An exposed edge of a β-sheet poses a double chemical problem. Its backbone amides and carbonyls need hydrogen-bond partners in the right register, and the nonpolar side chains beside it need cover from water. Our target, a DUF1835 domain-containing protein from Bacillaceae, offers such an edge with a helix alongside, and we approach it with a 63-residue minibinder. The structures and changes in binding that follow all come from calculation, and none is a measurement.

The target sequence is: MIHIVNGDILASKLQGISGKIINWREMYDFGPLHSSWSNEELIKKRADFFEEKLEIPSSLFITNCYKQLAQLNEITQDEEVVLWFEHDRYDQTMLMYILTQLANRHHQNLSIG

The binder starts as: DSFVRISVDAFVKDNYLYIRVRYRDEDEVEEYDYRIKLRFNLKKVSSSVIDGLIIIRLKFAPN

Structure prediction before any mutation:
């Protein structure tokens, strides 16, 4: 069982539950988003934006984004995934992004195999 | 606080995962509808609300 949560506070509240916790920390309330962009395009454009606006080094932002996606790759197809989010707009955008990655990734592996 | 009401529905129809969130407090009612294309159907999807948190449970079909 895999739990996906937004932020360290919620992750700490779930300590002791069965399964692995993936803590997703990217903010989707700010910066460029487009549903037709590949992950590479999305990450690049957001990295440039956050470097310009918040002085976050692009290479650090890009590395952290791919680390988060790699955690989704560790999920096996027969595992149950549980997503925990608040009703606010930031969490809902995060939820939609993660759900899209899970839906495409599992389908892609099955199609190739 | 206890005057806030959240409800969530999650279901699959026609190879789409639908998520519907309804939020109500003293001043406002908000509704959010999301639709995510699935290449294959999920084996199971369910949702619940616990202490103001929305919980979505997914089980994918095995290979």
């Amino acid at each position: 069982m895999i739990h996906i949560v937004n932020g360290d506070i919620l992750a700490s509240k779930l300590q002791g539950i069965s399964g692995k916790i993936i803590n997703w920390r990217e903010m989707y309330d700010f910066g460029p988003l487009h549903s037709s962009w590949s992950n590479e395009e999305l990450i690049k454009k957001r990295a440039d934006f956050f470097e310009e606006k918040l002085e976050i080094p692009s290479s650090l932002f890009i590395t952290n984004c791919y680390k988060q996606l790699a955690q989704l790759n560790e999920i096996t197809q027969d595992e149950e995934v549980v997503l925990w989010f608040e009703h606010d707009r930031y969490d809902q955008t995060m939820l939609m992004y993660i759900l899209t990655q899970l839906a495409n990734r599992h389908h892609q592996n099955l199609s190739i195999g | 606080d206890s005057f806030v009401r959240i409800s969530v529905d999650a279901f699959v129809k026609d190879n789409y995962l639908y998520i519907r969130v309804r939020y109500r407090d003293e001043d406002e009612v908000e509704e959010y509808d999301y639709r995510i294309k699935l290449r294959f159907n999920l084996k199971k999807v369910s949702s619940s609300v616990i202490d103001g948190l929305i919980i979505i449970r997914l089980k994918f079909a095995p290979n």

In the starting model, the binder's fifth strand pairs with the target's edge: binder I54, I56 and L58 make backbone hydrogen bonds to target F85, L83 and V81, respectively. Binder Y32, Y34 and I36, on the third strand, lie against the target helix bearing Q92, M96 and L99, and a binder loop carrying L38 and F40 reaches the helix's far end. Every swap is in the binder, and each variant is compared with the parent, meaning the best design so far.

We begin with I54→M/L58→W, and predicted binding is reduced. Both fifth-strand positions keep their backbone bonds. Methionine still touches the target's F85 but loses H87, while tryptophan adds target V81 and L102 to the leucine's partners, L83 and L99. Nearby, binder I56 loses target L83. The bulky indole may crowd its neighbor, though either swap could be responsible. The parent stays.

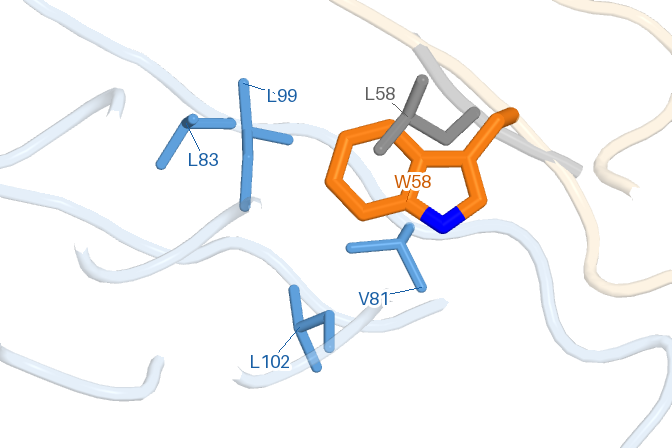
L58→W beside target V81, L83, L99 and L102, with the old side chain in gray, the new one in orange and target residues in blue. Here and below, any dashes link polar atoms that lie close in one sampled model; the description keeps to bonds found in a majority of the models.

The loop swap L38→A is predicted to be tolerated, with little change either way. Leucine rests on the target's A103, which alanine only grazes, and the surrounding contacts shuffle. This leucine seems to contribute little, but removing it brings no gain, so it remains.

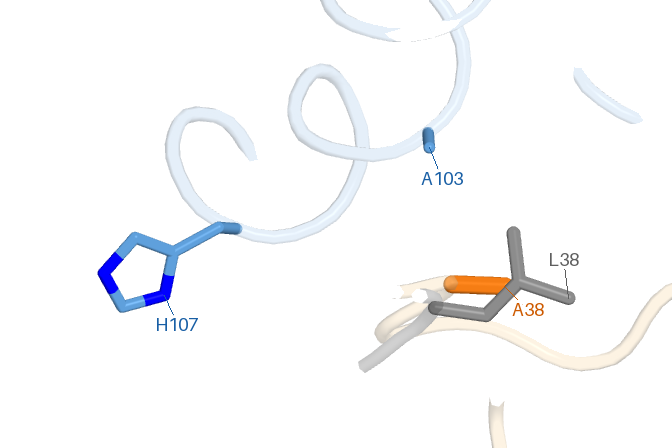
L38→A with target A103 and H107.

With I36→F/I56→R, predicted affinity falls steeply. In the parent, I36 covers the target's M96 and L99, and I56 sits against target L83. The variant cannot be placed reliably, so we have no new contacts to read. A charge in that nonpolar patch is a plausible cause, as is a ring too large for position 36. We keep neither.

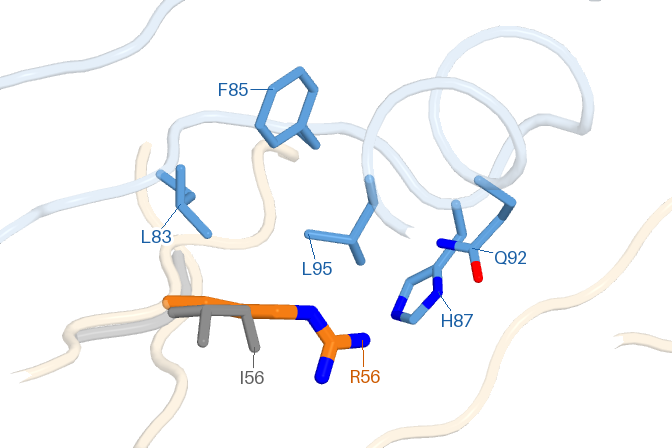
I56→R with target L83, F85, H87, Q92 and L95.

L38→K/L58→N is predicted to be severely damaging, and again no trustworthy complex emerges. The swaps remove leucines that meet the target at A103 and at L83 and L99. Since position 38 accepts alanine, suspicion falls on the polar asparagine at 58, although lysine is not cleared. The parent is unchanged.

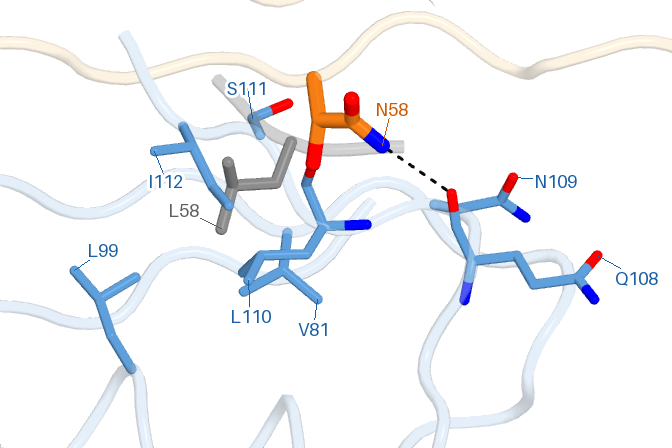
L58→N with target residues including V81, L99 and L110.

The calculation disfavors L58→E/F60→M. Glutamate preserves the backbone bond to the target's V81 but gives up the side-chain contacts with L83 and L99. Methionine at 60 meets target R105, where phenylalanine met L102. A carboxylate is costly to strip of water, which probably makes it a poor occupant of this greasy spot. Both swaps are dropped.

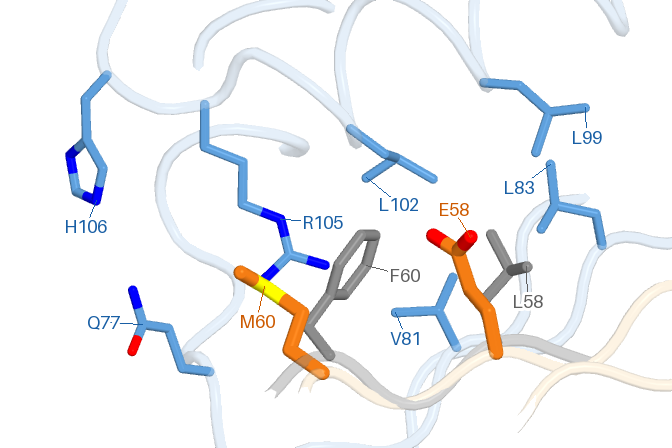
L58→E/F60→M with target residues including V81, L83, L99, L102 and R105.

For F40→R/F60→M, predicted binding is essentially unchanged. Position 40 trades a contact with the target's H107 for a hydrogen bond to H106, and methionine only brushes target L102 and the loop from Q77 to E79. That points toward glutamate as the liability in the previous variant, unless arginine is masking a cost here. We stay with the parent.

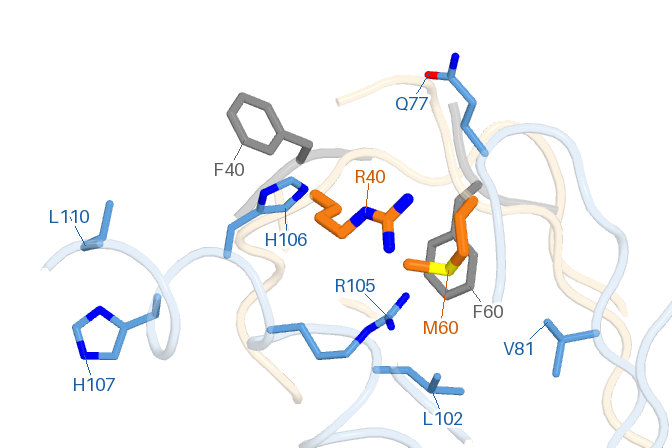
F40→R/F60→M with target residues including Q77, L102, H106 and H107.

S2→P/Y32→F is predicted to be advantageous. Position 2 has no lasting contact with the target as either residue. Phenylalanine at 32 lies against the target's Q92 just as tyrosine does, and binder F40 loses target H107. These contacts do not explain the gain, and we cannot assign it to one swap. This variant becomes the parent.

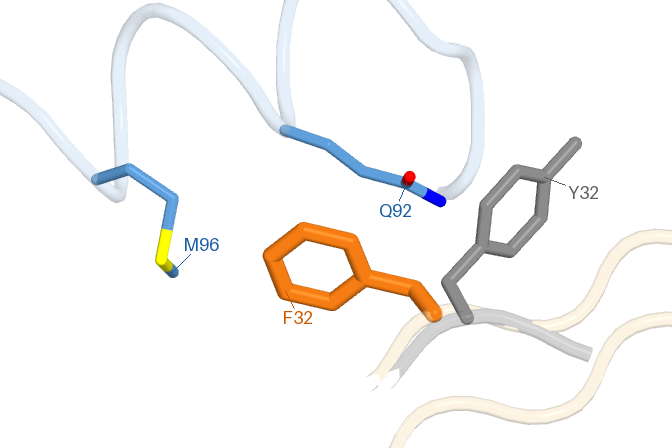
Y32→F with target Q92 and M96.

Now comes F40→R alone, and predicted affinity rises. In the current parent, phenylalanine leans on the target's N104 and R105. Arginine donates hydrogen bonds to the backbone of target L102 and R105, while its own backbone bonds to A103. Carbonyls at the end of a helix lack their usual partners, so they suit a guanidinium group. The earlier arginine, accompanied by M60, did not make these bonds, suggesting that the benefit depends on how the loop is seated. R40 is carried forward.

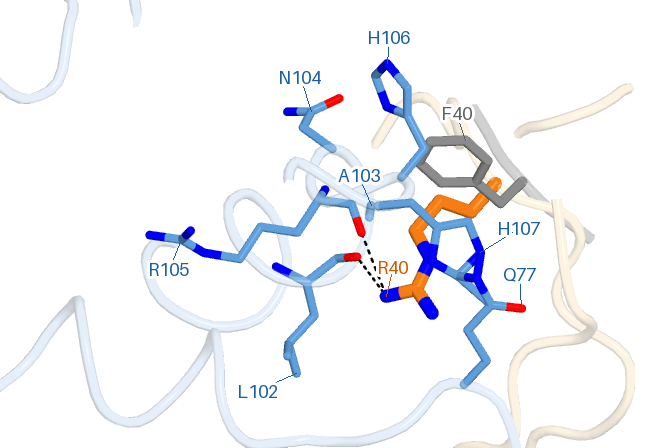
F40→R with target residues including L102, A103, N104 and R105.

I54→Q/I55→P is predicted to be strongly deleterious. The parent's isoleucines contact the target's F85 and H87 from position 54, and W84 from position 55; the variant yields no dependable binding geometry. Proline lacks an amide hydrogen and fits poorly within a β-strand, so it may disrupt the pairing strand, though glutamine could contribute. Both are discarded.

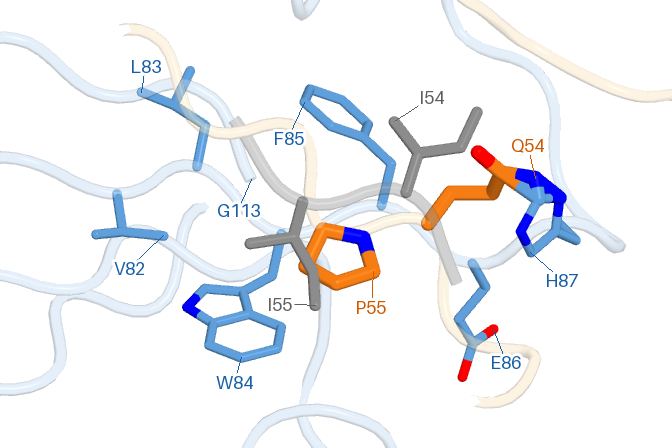
I54→Q/I55→P with target residues including W84, F85, E86 and H87.

Predicted binding is greatly reduced by L58→Q/F60→T. Glutamine holds the backbone bond to the target's V81 but leaves L83 and L99. Threonine touches target H107, whereas phenylalanine covers L102 and A103. The binder's loop also loses hydrogen bonds, from R39 to target N104 and from R40 to target L102. Removing both hydrophobic side chains seems to loosen this whole end of the interface, and the parent stands.

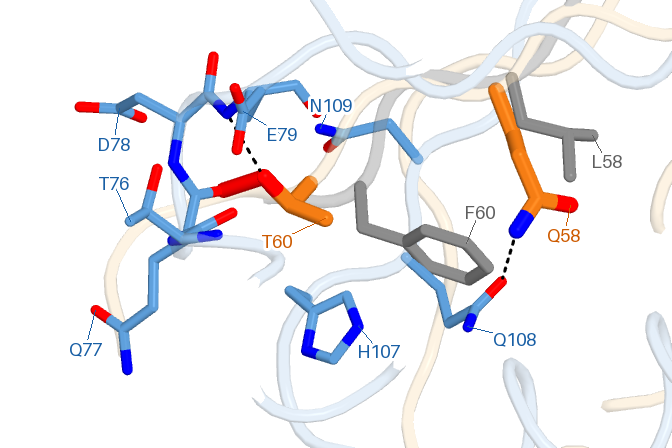
L58→Q/F60→T with target residues including Q77, D78, E79 and H107.

The pair Y34→H/I54→V is favored by the calculation. Histidine does what tyrosine did, hydrogen-bonding to the target's Q92 and touching M96. Valine keeps the backbone bond to target F85 while shedding the side-chain contacts with F85 and H87. Meanwhile, binder E30 gains a hydrogen bond to target H87, and binder F32 extends to target D88 and R89. Perhaps the smaller residues let the third strand settle closer, but their effects cannot be separated. Both enter the parent.

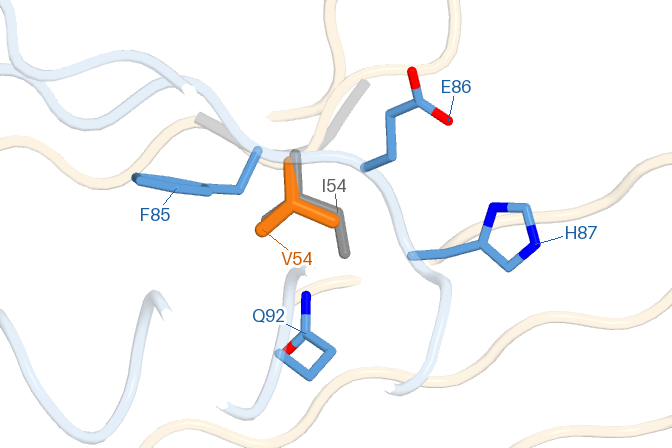
I54→V with target F85, E86, H87 and Q92.

Under R40→Y/I56→M, predicted affinity drops sharply. Tyrosine rests on the target's N104 and H107, with none of arginine's hydrogen bonds to the helix end. Methionine keeps the backbone pairing and the contact with target L95, but its side chain shifts from L83 to F85. The bond from binder E30 to target H87 also disappears. Either swap could do the harm, and neither is retained.

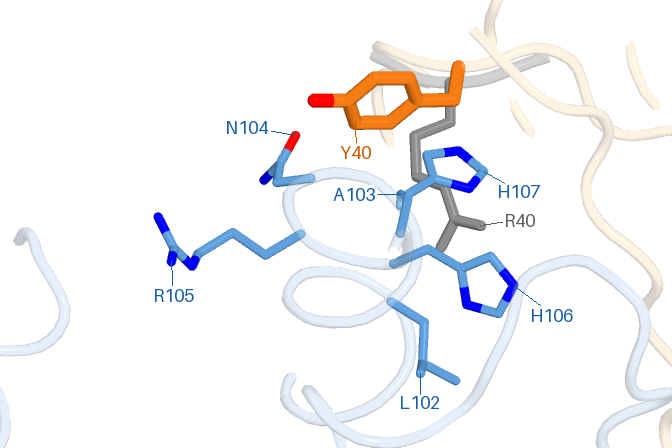
R40→Y with target residues including L102, A103, N104 and H107.

P62→D is predicted to be neutral. Proline hardly reaches the target's Q77 and D78. With aspartate, a backbone hydrogen bond forms to Q77, and binder F60 gains one to target D78. Such bonds near a chain end may do little more than replace bonds to water. We keep the proline.

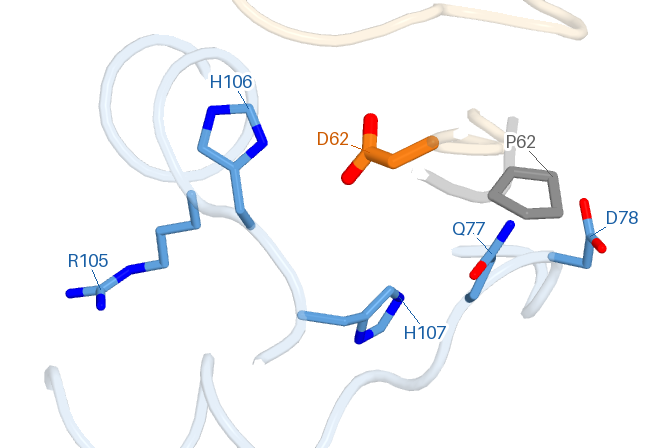
P62→D with target residues including Q77 and D78.

F32→Y/R40→T leaves predicted binding about where it was. Tyrosine loses the target's D88 but hydrogen-bonds to the backbone of R89. Threonine gives up arginine's bonds to target L102 and R105, yet keeps the backbone bond to A103 and adds one from its hydroxyl. A short polar residue can apparently serve here, though the swaps might offset each other. The parent is retained.

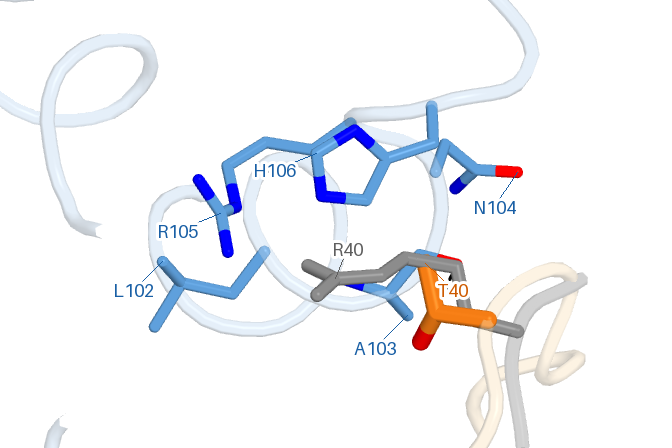
R40→T with target residues including L102, A103, N104 and R105.

R40→L, too, is predicted to be tolerated, with no real gain or loss. Leucine cannot make arginine's side-chain hydrogen bonds, but it still touches the target's A103 and R105 and keeps the backbone bond to A103. This refines our reading of position 40: that backbone bond, which phenylalanine and tyrosine lack, may matter more than the charge. Arginine stays.

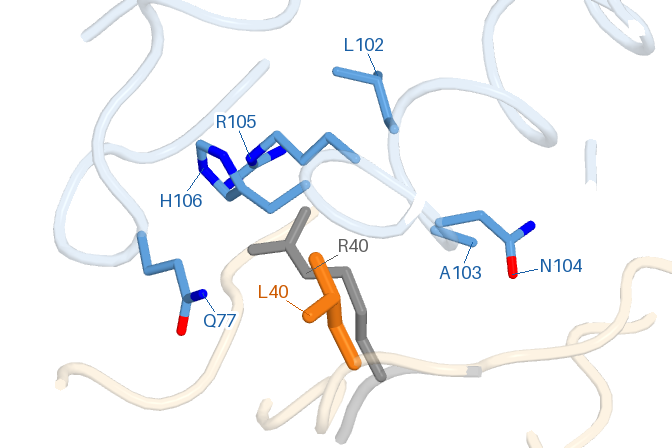
R40→L with target residues including L102, A103 and R105.

F32→L/D51→T is predicted to be damaging. Leucine retains the target's Q92 but falls short of D88 and R89, and binder E30 loses its bond to target H87. Position 51 has no persistent target contact before or after. The missing ring is the likelier explanation, although an indirect effect of threonine is possible. Both swaps are set aside.

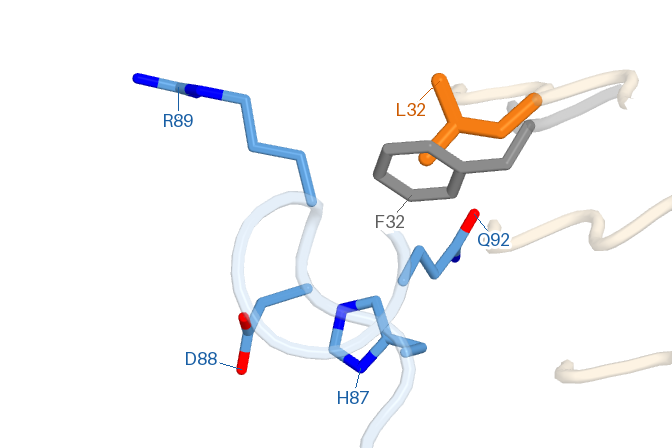
F32→L with target H87, D88, R89 and Q92.

The best design overall therefore carries S2→P/Y32→F/Y34→H/F40→R/I54→V. Its modelled interface is confident, and its predicted binding is far better than that of the starting design.

Its sequence is: DPFVRISVDAFVKDNYLYIRVRYRDEDEVEEFDHRIKLRRNLKKVSSSVIDGLVIIRLKFAPN

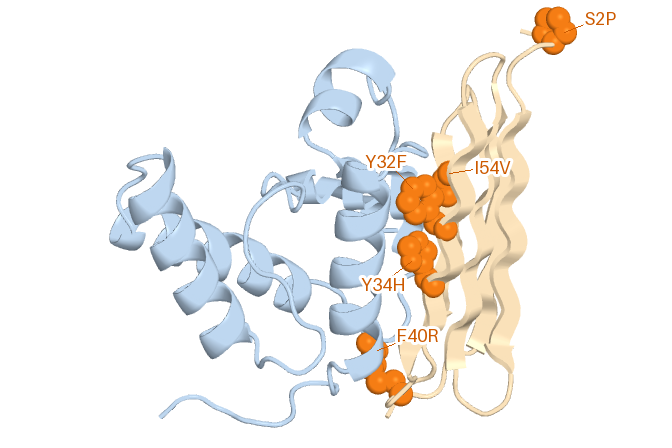
The final complex, with the target in pale blue, the binder in pale orange and the side chains that differ from the start as orange spheres.

What does this target want? The predictions favor an unbroken binder strand pairing through positions 54, 56 and 58 with the target's F85, L83 and V81. They favor valine at 54, isoleucine at 56 and leucine at 58, with a hydrophobic residue at 60 toward target L102. Along the helix, they favor an aromatic ring at binder 32, a hydrogen-bonding ring at 34 for target Q92, and the original isoleucine at 36 over target M96 and L99. Binder position 40 does best when its backbone can bond to target A103, as it can with arginine, leucine or threonine, while positions 38 and 62 appear more forgiving.

The warnings come from paired swaps, so they are less certain individually. The predictions argue against proline within the pairing strand, charged or polar side chains at 56 and 58, tryptophan at 58, and aromatic rings at 40. Above all, they favor keeping the strand's backbone bonds together with the close-fitting nonpolar side chains that cover the target's L83 and L99.